The starting design is a 122-residue nanobody modelled against a predicted transcriptional regulator from Methanopyri that contains a winged helix-turn-helix DNA-binding domain. All three of its CDR loops lie against a mostly helical surface of the target.

Target sequence: MLADVPFVTVRRLNVTVRDVLRCVLGLRDVEVDTYFALLERGEATVYDLAEELDRDRTTVQKALKSLVYAGLVTRRKETRPRGGFVYVYKAVPFEEARKIVLRALDEWYEAVKDALERADVPRSGPE

Starting nanobody: QVQLVESGGGLVQAGASLRLSCAASGSAFLFINAIVGWYRQAPGKQRELVAAINSLLGIINYADSVKGRFTISRDRAKNMVYLQMNSLKPEDTAVYYCNFFTIFGGEEIESWGQGTQVTVSS

The two are predicted to dock like this:
Amino acid sequence: MLADVPFVTVRRLNVTVRDVLRCVLGLRDVEVDTYFALLERGEATVYDLAEELDRDRTTVQKALKSLVYAGLVTRRKETRPRGGFVYVYKAVPFEEARKIVLRALDEWYEAVKDALERADVPRSGPE
Amino acid sequence: QVQLVESGGGLVQAGASLRLSCAASGSAFLFINAIVGWYRQAPGKQRELVAAINSLLGIINYADSVKGRFTISRDRAKNMVYLQMNSLKPEDTAVYYCNFFTIFGGEEIESWGQGTQVTVSS
Repeated sequence: MLADVPFVTVRRLNVTVRDVLRCVLGLRDVEVDTYFALLERGEATVYDLAEELDRDRTTVQKALKSLVYAGLVTRRKETRPRGGFVYVYKAVPFEEARKIVLRALDEWYEAVKDALERADVPRSGPE
Repeated sequence: QVQLVESGGGLVQAGASLRLSCAASGSAFLFINAIVGWYRQAPGKQRELVAAINSLLGIINYADSVKGRFTISRDRAKNMVYLQMNSLKPEDTAVYYCNFFTIFGGEEIESWGQGTQVTVSS
């Protein structure tokens, strides 16, 4: 006899902070890794992060650009002793990141809800 | 990807008001953390930012020349972005463009509308 399977046949997923950042904010694993590294260190340059993550600097720079755009990371200039400057990056406190993510999830829920309310019964078949 | 259609432009007298609308379409997930805004270009001049909004982060920027007169807002349910333009001046005459920008999956995604003409006569 086949075992009776309840209505929920989809395996329940453990939702992690990584999963939320990836799905809701569209971050890649490298952005999430970079964010967690900054949370632990407090502050870092692109050079510090590239070394820690074992990634080239261009990859980490792109990740930091995405994180700054998402509001999860801030940066400031520091003057170098020999002239010029370097950016020092800092993760926003996780409590503030949580607020951003929860707002994004709410917007996503509302968008999906609106789309479903406008939808007709899906048609099966060509065109 | 993301398509933008502006409306609401026209010819008005100085001191009048206009409301520009930008209808946006595209995948809903791209709009969650998007900057949407208005740029303008007068003949012979470079395109300049007028106003931009990121509702997720609560960030709104205005050009100095329009502060206090223009208000940007977003209606997520209708997927619309508005620019309310009050106390219009002849120097506000330009083609106004809706712009969308986001970074998603490591990729920068940008779209522009076709533009709508605003002409303010003295």

Numbering runs sequentially along each chain and follows no antibody scheme. In CDR1, F29 and I32 rest on the target's W108, while in CDR2, L56 and L57 cover the target's I100. The binder's N33, I35 and F101 hydrogen bond through their backbones to the target's Y69. CDR3 also pairs its backbone with the target's G26 and forms salt bridges with the target's K62 and K65.

Every structure here, and every gain or loss in binding, is a computational estimate and not a measurement. Each variant is built on and compared with the template, meaning the best design so far.

The first variant, G58R in CDR2, is predicted to stabilize the complex. The glycine had no lasting contact, whereas the arginine lies against the target's R103, and the binder's A28 now reaches the target's A111. Both arginines are positive, but their flat ends can stack, and the added packing may outweigh the repulsion. This becomes the template.

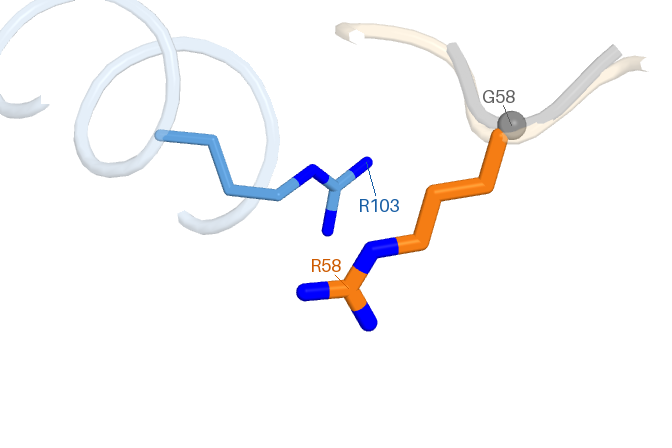
G58R beside the target's R103, with the old side chain in gray, the new one in orange and target residues in blue. The close-ups each come from a single predicted structure, whose polar contacts are dashed; the text follows the consensus of the predictions, so the two can differ.

With A34R in CDR1, computed binding goes down. The alanine only grazed the target's Y69, and the arginine gains a backbone hydrogen bond to it. However, the binder's A28 and F29 lose their packing on the target's A111, W108 and V112, which suggests that the longer side chain displaces the loop. A34 stays.

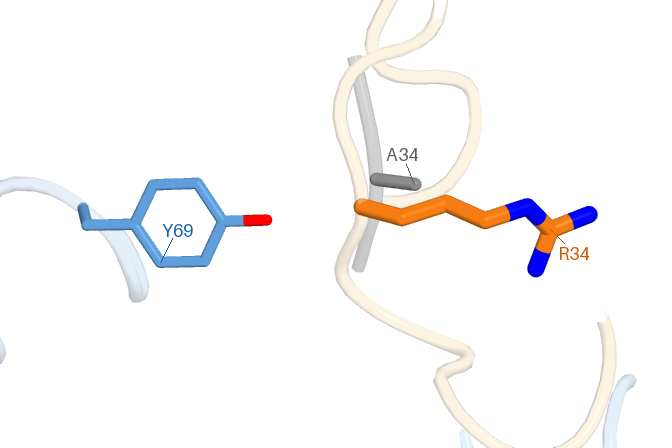
A34R with the target's Y69.

Together, F29Y, L57D and F101Y are predicted to destabilize the complex severely, and no reliable binding arrangement emerges. In the template, F29 touches the target's W108 and V112, L57 its A70, G71 and I100, and F101 its Y69. Putting a charge on the nonpolar patch under L57 is a plausible cost, but the changes cannot be judged separately. None is kept.

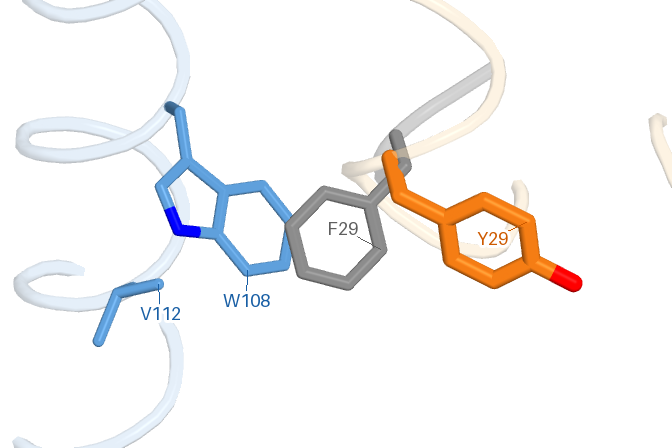
F29Y with the target's W108 and V112.

Computed binding goes up with I35L, N54Q and G105M. In CDR1, leucine keeps the isoleucine's contacts with the target's Y69. In CDR2, the longer glutamine reaches Y69 where asparagine did not, packing on it and hydrogen bonding to its backbone. In CDR3, methionine preserves the backbone pairing with the target's G26 and adds packing on G26 and R28. The new contacts probably help, though no single change can claim the credit. All three enter the template.

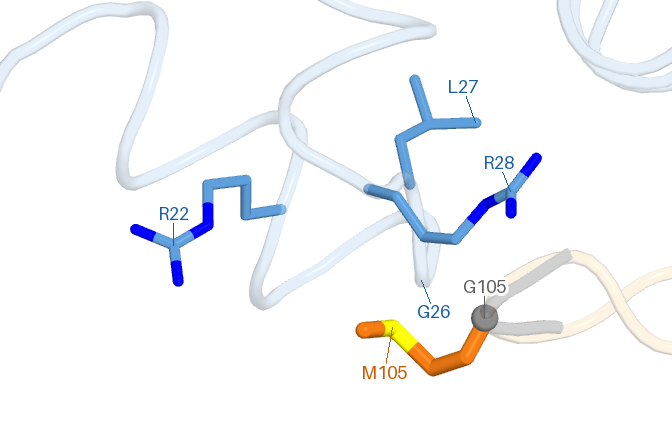
G105M with the target's R22, G26, L27 and R28.

F29S is predicted to stabilize the complex. The phenylalanine lay across the target's W108, A111 and V112, while the small serine touches only W108. The contacts do not explain why less packing is favored here. S29 is carried forward.

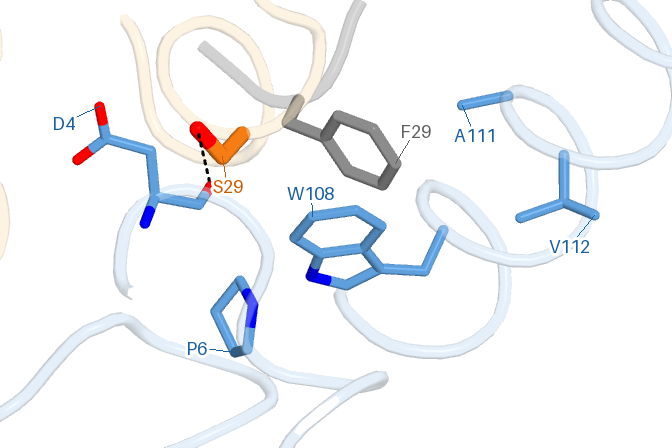
F29S with the target's D4, P6, W108, A111 and V112.

When R58G restores the original glycine, computed binding goes down. Packing on the target's R103 disappears, Q54 lets go of the target's Y69, and L35 stops packing on it. The arginine may therefore help to position its neighbors as well as making its own contact. The template retains R58.

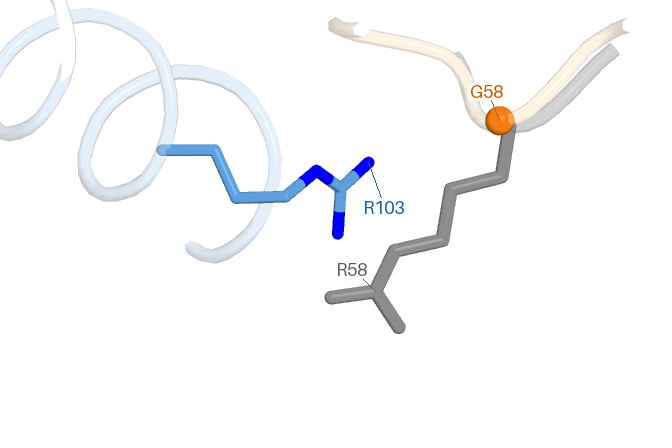
R58G with the target's R103.

G106N, in CDR3, sends computed binding sharply down. The glycine's backbone hydrogen bond to the target's K62 gives way to packing on the target's E31 and a hydrogen bond to its S66. Glycine can adopt backbone shapes that are difficult for other residues, and this loop may depend on one. G106 remains.

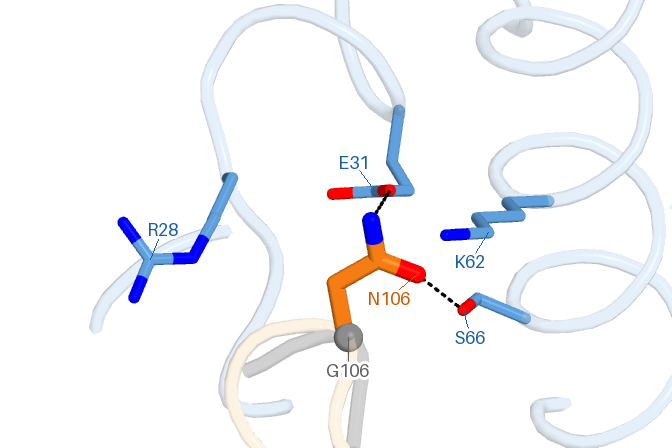
G106N with the target's R28, E31, K62 and S66.

The combination of L35I, Q54F and M105G is predicted to destabilize the complex strongly. Positions 35 and 54 still pack on the target's Y69, but both lose their hydrogen bonds to it, and phenylalanine has no polar group to replace the glutamine's amide. Glycine at 105 keeps the backbone pairing with the target's G26 but gives up the packing on G26 and L27. Any of these losses could contribute, and the template is unchanged.

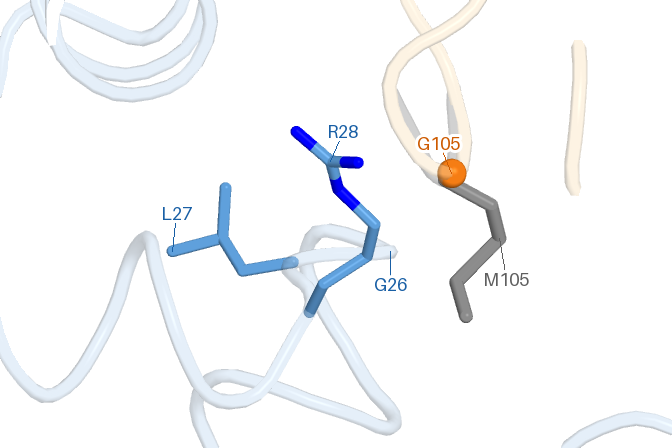
M105G with the target's G26, L27 and R28.

For S29F, F104R and M105G, computed binding goes down. Position 29 touches the target's W108 either way. R104 stays against the target's G26 and adds hydrogen bonds to the backbone of C23 and V24, but the methionine's packing is gone, as are Q54's contacts with the target's Y69. Because two of the changes undo parts of earlier gains, this says little about R104 itself. The variant is set aside.

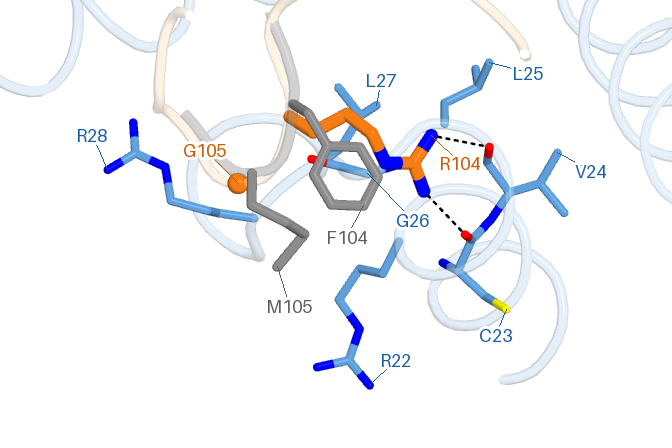
F104R and M105G with the target's stretch from R22 to R28.

L56Q, in CDR2, is predicted to destabilize the complex greatly. Leucine packs on the target's I100, R103 and A104. Glutamine hydrogen bonds to the backbone of I100 and A104 but no longer packs on I100. An amide must shed water to enter this largely nonpolar site, and the new bonds may not repay that cost. L56 is retained.

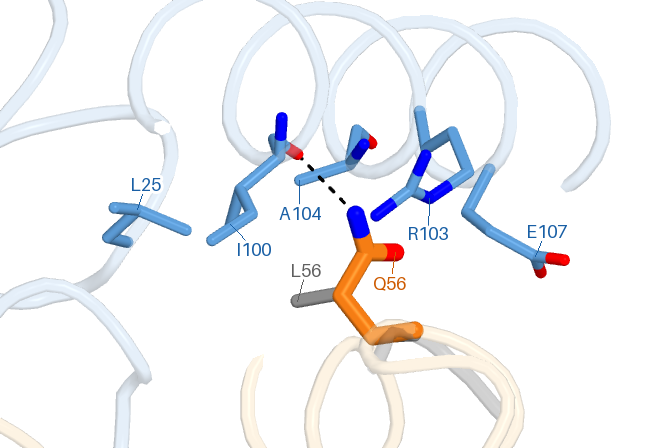
L56Q with the target's L25, I100, R103, A104 and E107.

Next door, L57W brings computed binding steeply down. Tryptophan touches the same target residues as leucine, A70, G71 and I100. Yet L56 loses its packing on I100, and L35 and Q54 lose theirs on the target's Y69, so the large ring probably wedges its neighbors away. The template keeps L57.

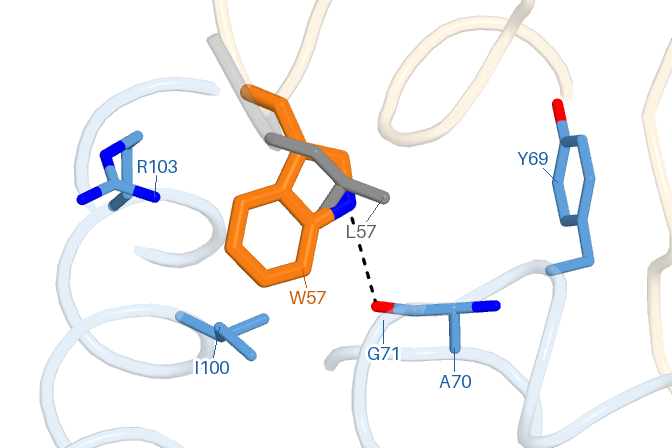
L57W with the target's Y69, A70, G71, I100 and R103.

A34Y is predicted to destabilize the complex markedly. Like arginine at this position, tyrosine gains a backbone hydrogen bond to the target's Y69 while residue 29 leaves the target's W108. L35 also stops packing on Y69. Both results suggest that a bulky residue here disturbs CDR1, and the alanine stays.

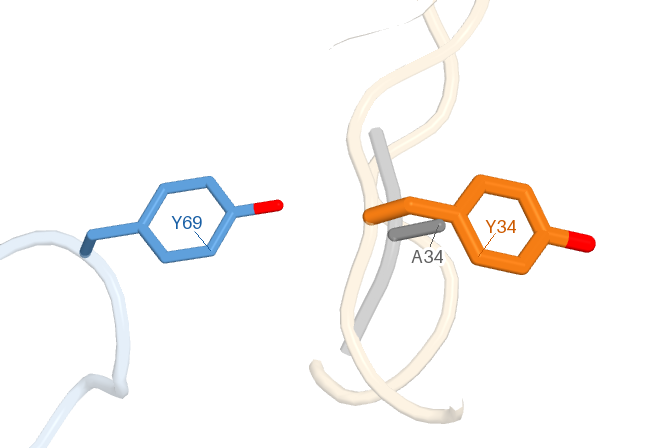
A34Y with the target's Y69.

Computed binding goes down with L35Y, L56Y and R58W. Y35 still packs on the target's Y69 and now hydrogen bonds to its backbone. Y56 keeps the leucine's contacts and also reaches the target's L25 and A70, while W58 packs on the target's R103 without the charge repulsion. Meanwhile, N33 and Q54 lose their hydrogen bonds to Y69, perhaps crowded out by the combined bulk. None of the three is adopted.

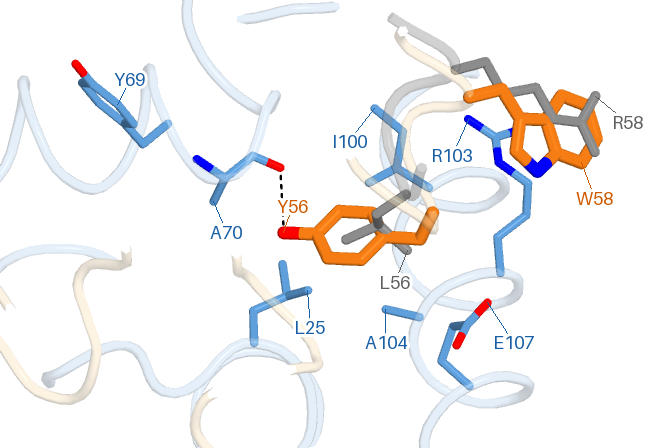
L56Y and R58W with the target's L25, Y69, A70, I100, R103, A104 and E107.

A large drop in computed binding follows N33P in CDR1. Proline packs on the target's Y69, but the backbone hydrogen bond is lost, plausibly because proline lacks an amide hydrogen and restricts the loop's shape. More distant contacts also go, including S29 with the target's W108 and G106 with the target's K62. N33 stays.

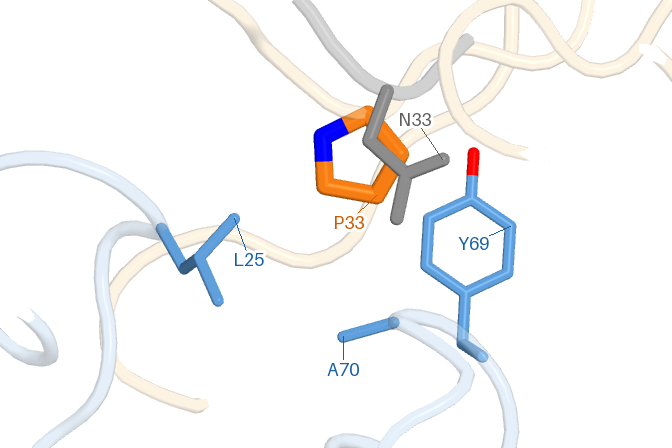
N33P with the target's L25, Y69 and A70.

L35M, M105I and E107Q are together predicted to destabilize the complex substantially. M35 keeps its backbone hydrogen bond to the target's Y69 but not its packing. I105 still pairs with the target's G26, and packs on R28 in place of L27. The binder's E107 only brushed the target's K62, and the neutral glutamine makes no lasting contact. G106 also loses its bond to K62. Weaker holds on Y69 and K62 may both matter, and the template stands.

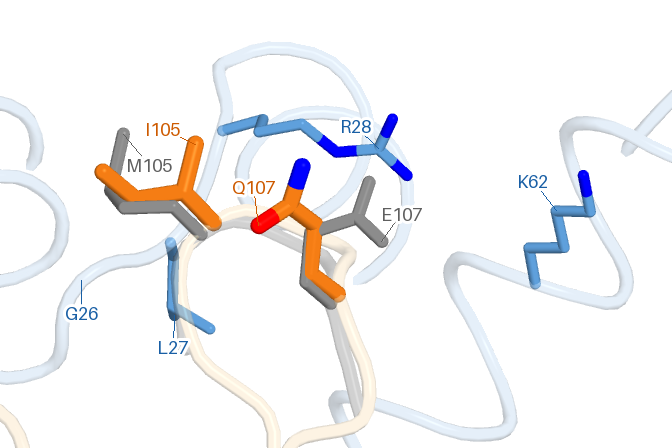
M105I and E107Q with the target's G26, L27, R28 and K62.

With N33Y, computed binding goes down. Tyrosine preserves the backbone hydrogen bond to the target's Y69, packs on the target's P6, V24 and L25, and hydrogen bonds to V24 and W108. But Q54 loses its contacts with Y69 and L35 loses its packing there. As with proline, disturbing the arrangement around Y69 seems to cost more than the new contacts return. The change is dropped.

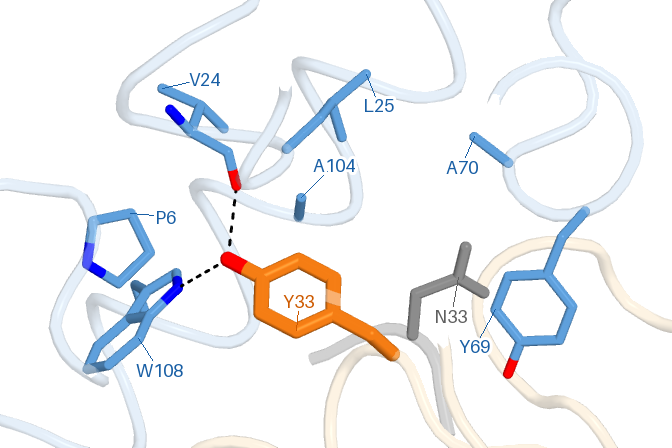
N33Y with the target's P6, V24, L25, Y69, A70, A104 and W108.

G106D is predicted to destabilize the complex heavily. Aspartate forms a salt bridge with the target's K62 and a hydrogen bond to S66, but it also sits near the target's negatively charged E31. Since neutral asparagine also fared badly, repulsion is unlikely to be the whole story. Both changes replace glycine and lose its backbone bond to K62, and the template again keeps G106.

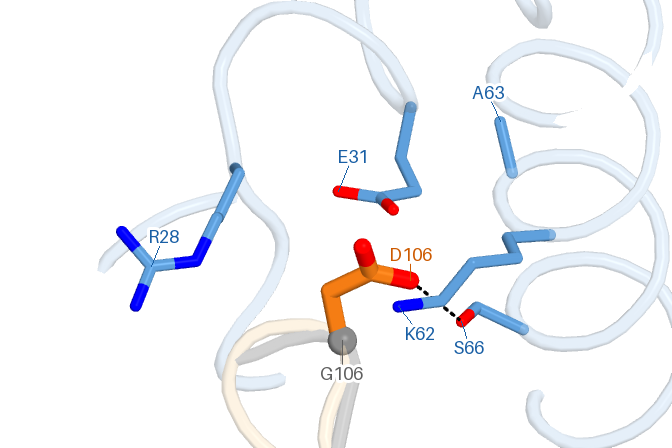
G106D with the target's R28, E31, K62, A63 and S66.

The best design overall carries F29S, I35L, N54Q, G58R and G105M. Its computed binding is far above that of the starting design, and its interface is modelled with confidence.

Final nanobody: QVQLVESGGGLVQAGASLRLSCAASGSASLFINALVGWYRQAPGKQRELVAAIQSLLRIINYADSVKGRFTISRDRAKNMVYLQMNSLKPEDTAVYYCNFFTIFMGEEIESWGQGTQVTVSS

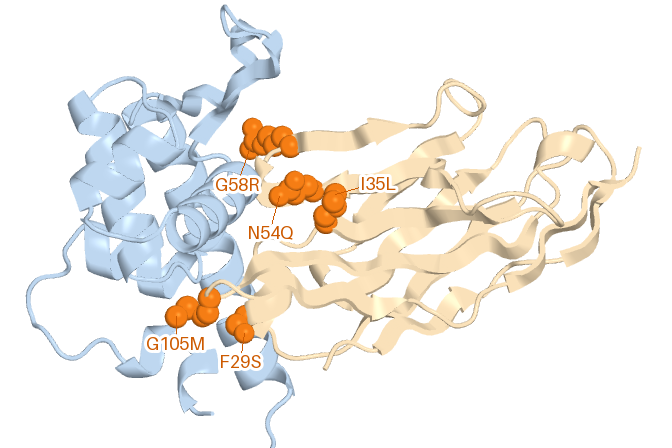
The whole final complex, with the target in pale blue, the binder in pale orange and the side chains that differ from the start as orange spheres.

The predictions favor a binder organized around the target's Y69, with backbone hydrogen bonds from N33, L35 and F101, a hydrogen bond from the amide of Q54, and nonpolar packing from L35, F101 and I103. Near the target's I100 they favor leucines at 56 and 57, with arginine at 58 against the target's R103. Near the target's W108, I32 supplies packing and serine is preferred to phenylalanine at 29.

In CDR3, the favored arrangement has methionine at 105 on the target's G26 and L27, and glycine at 106 bonded to the target's K62. Salt bridges, never tested on their own, join the binder's E108 to the target's K65 and framework R76 to the target's E107, E110 and D114. The predictions argue against bulk at 34 and 57, proline or tyrosine at 33, glutamine at 56 and replacing G106. More generally, they disfavor new contacts that come at the expense of those around Y69.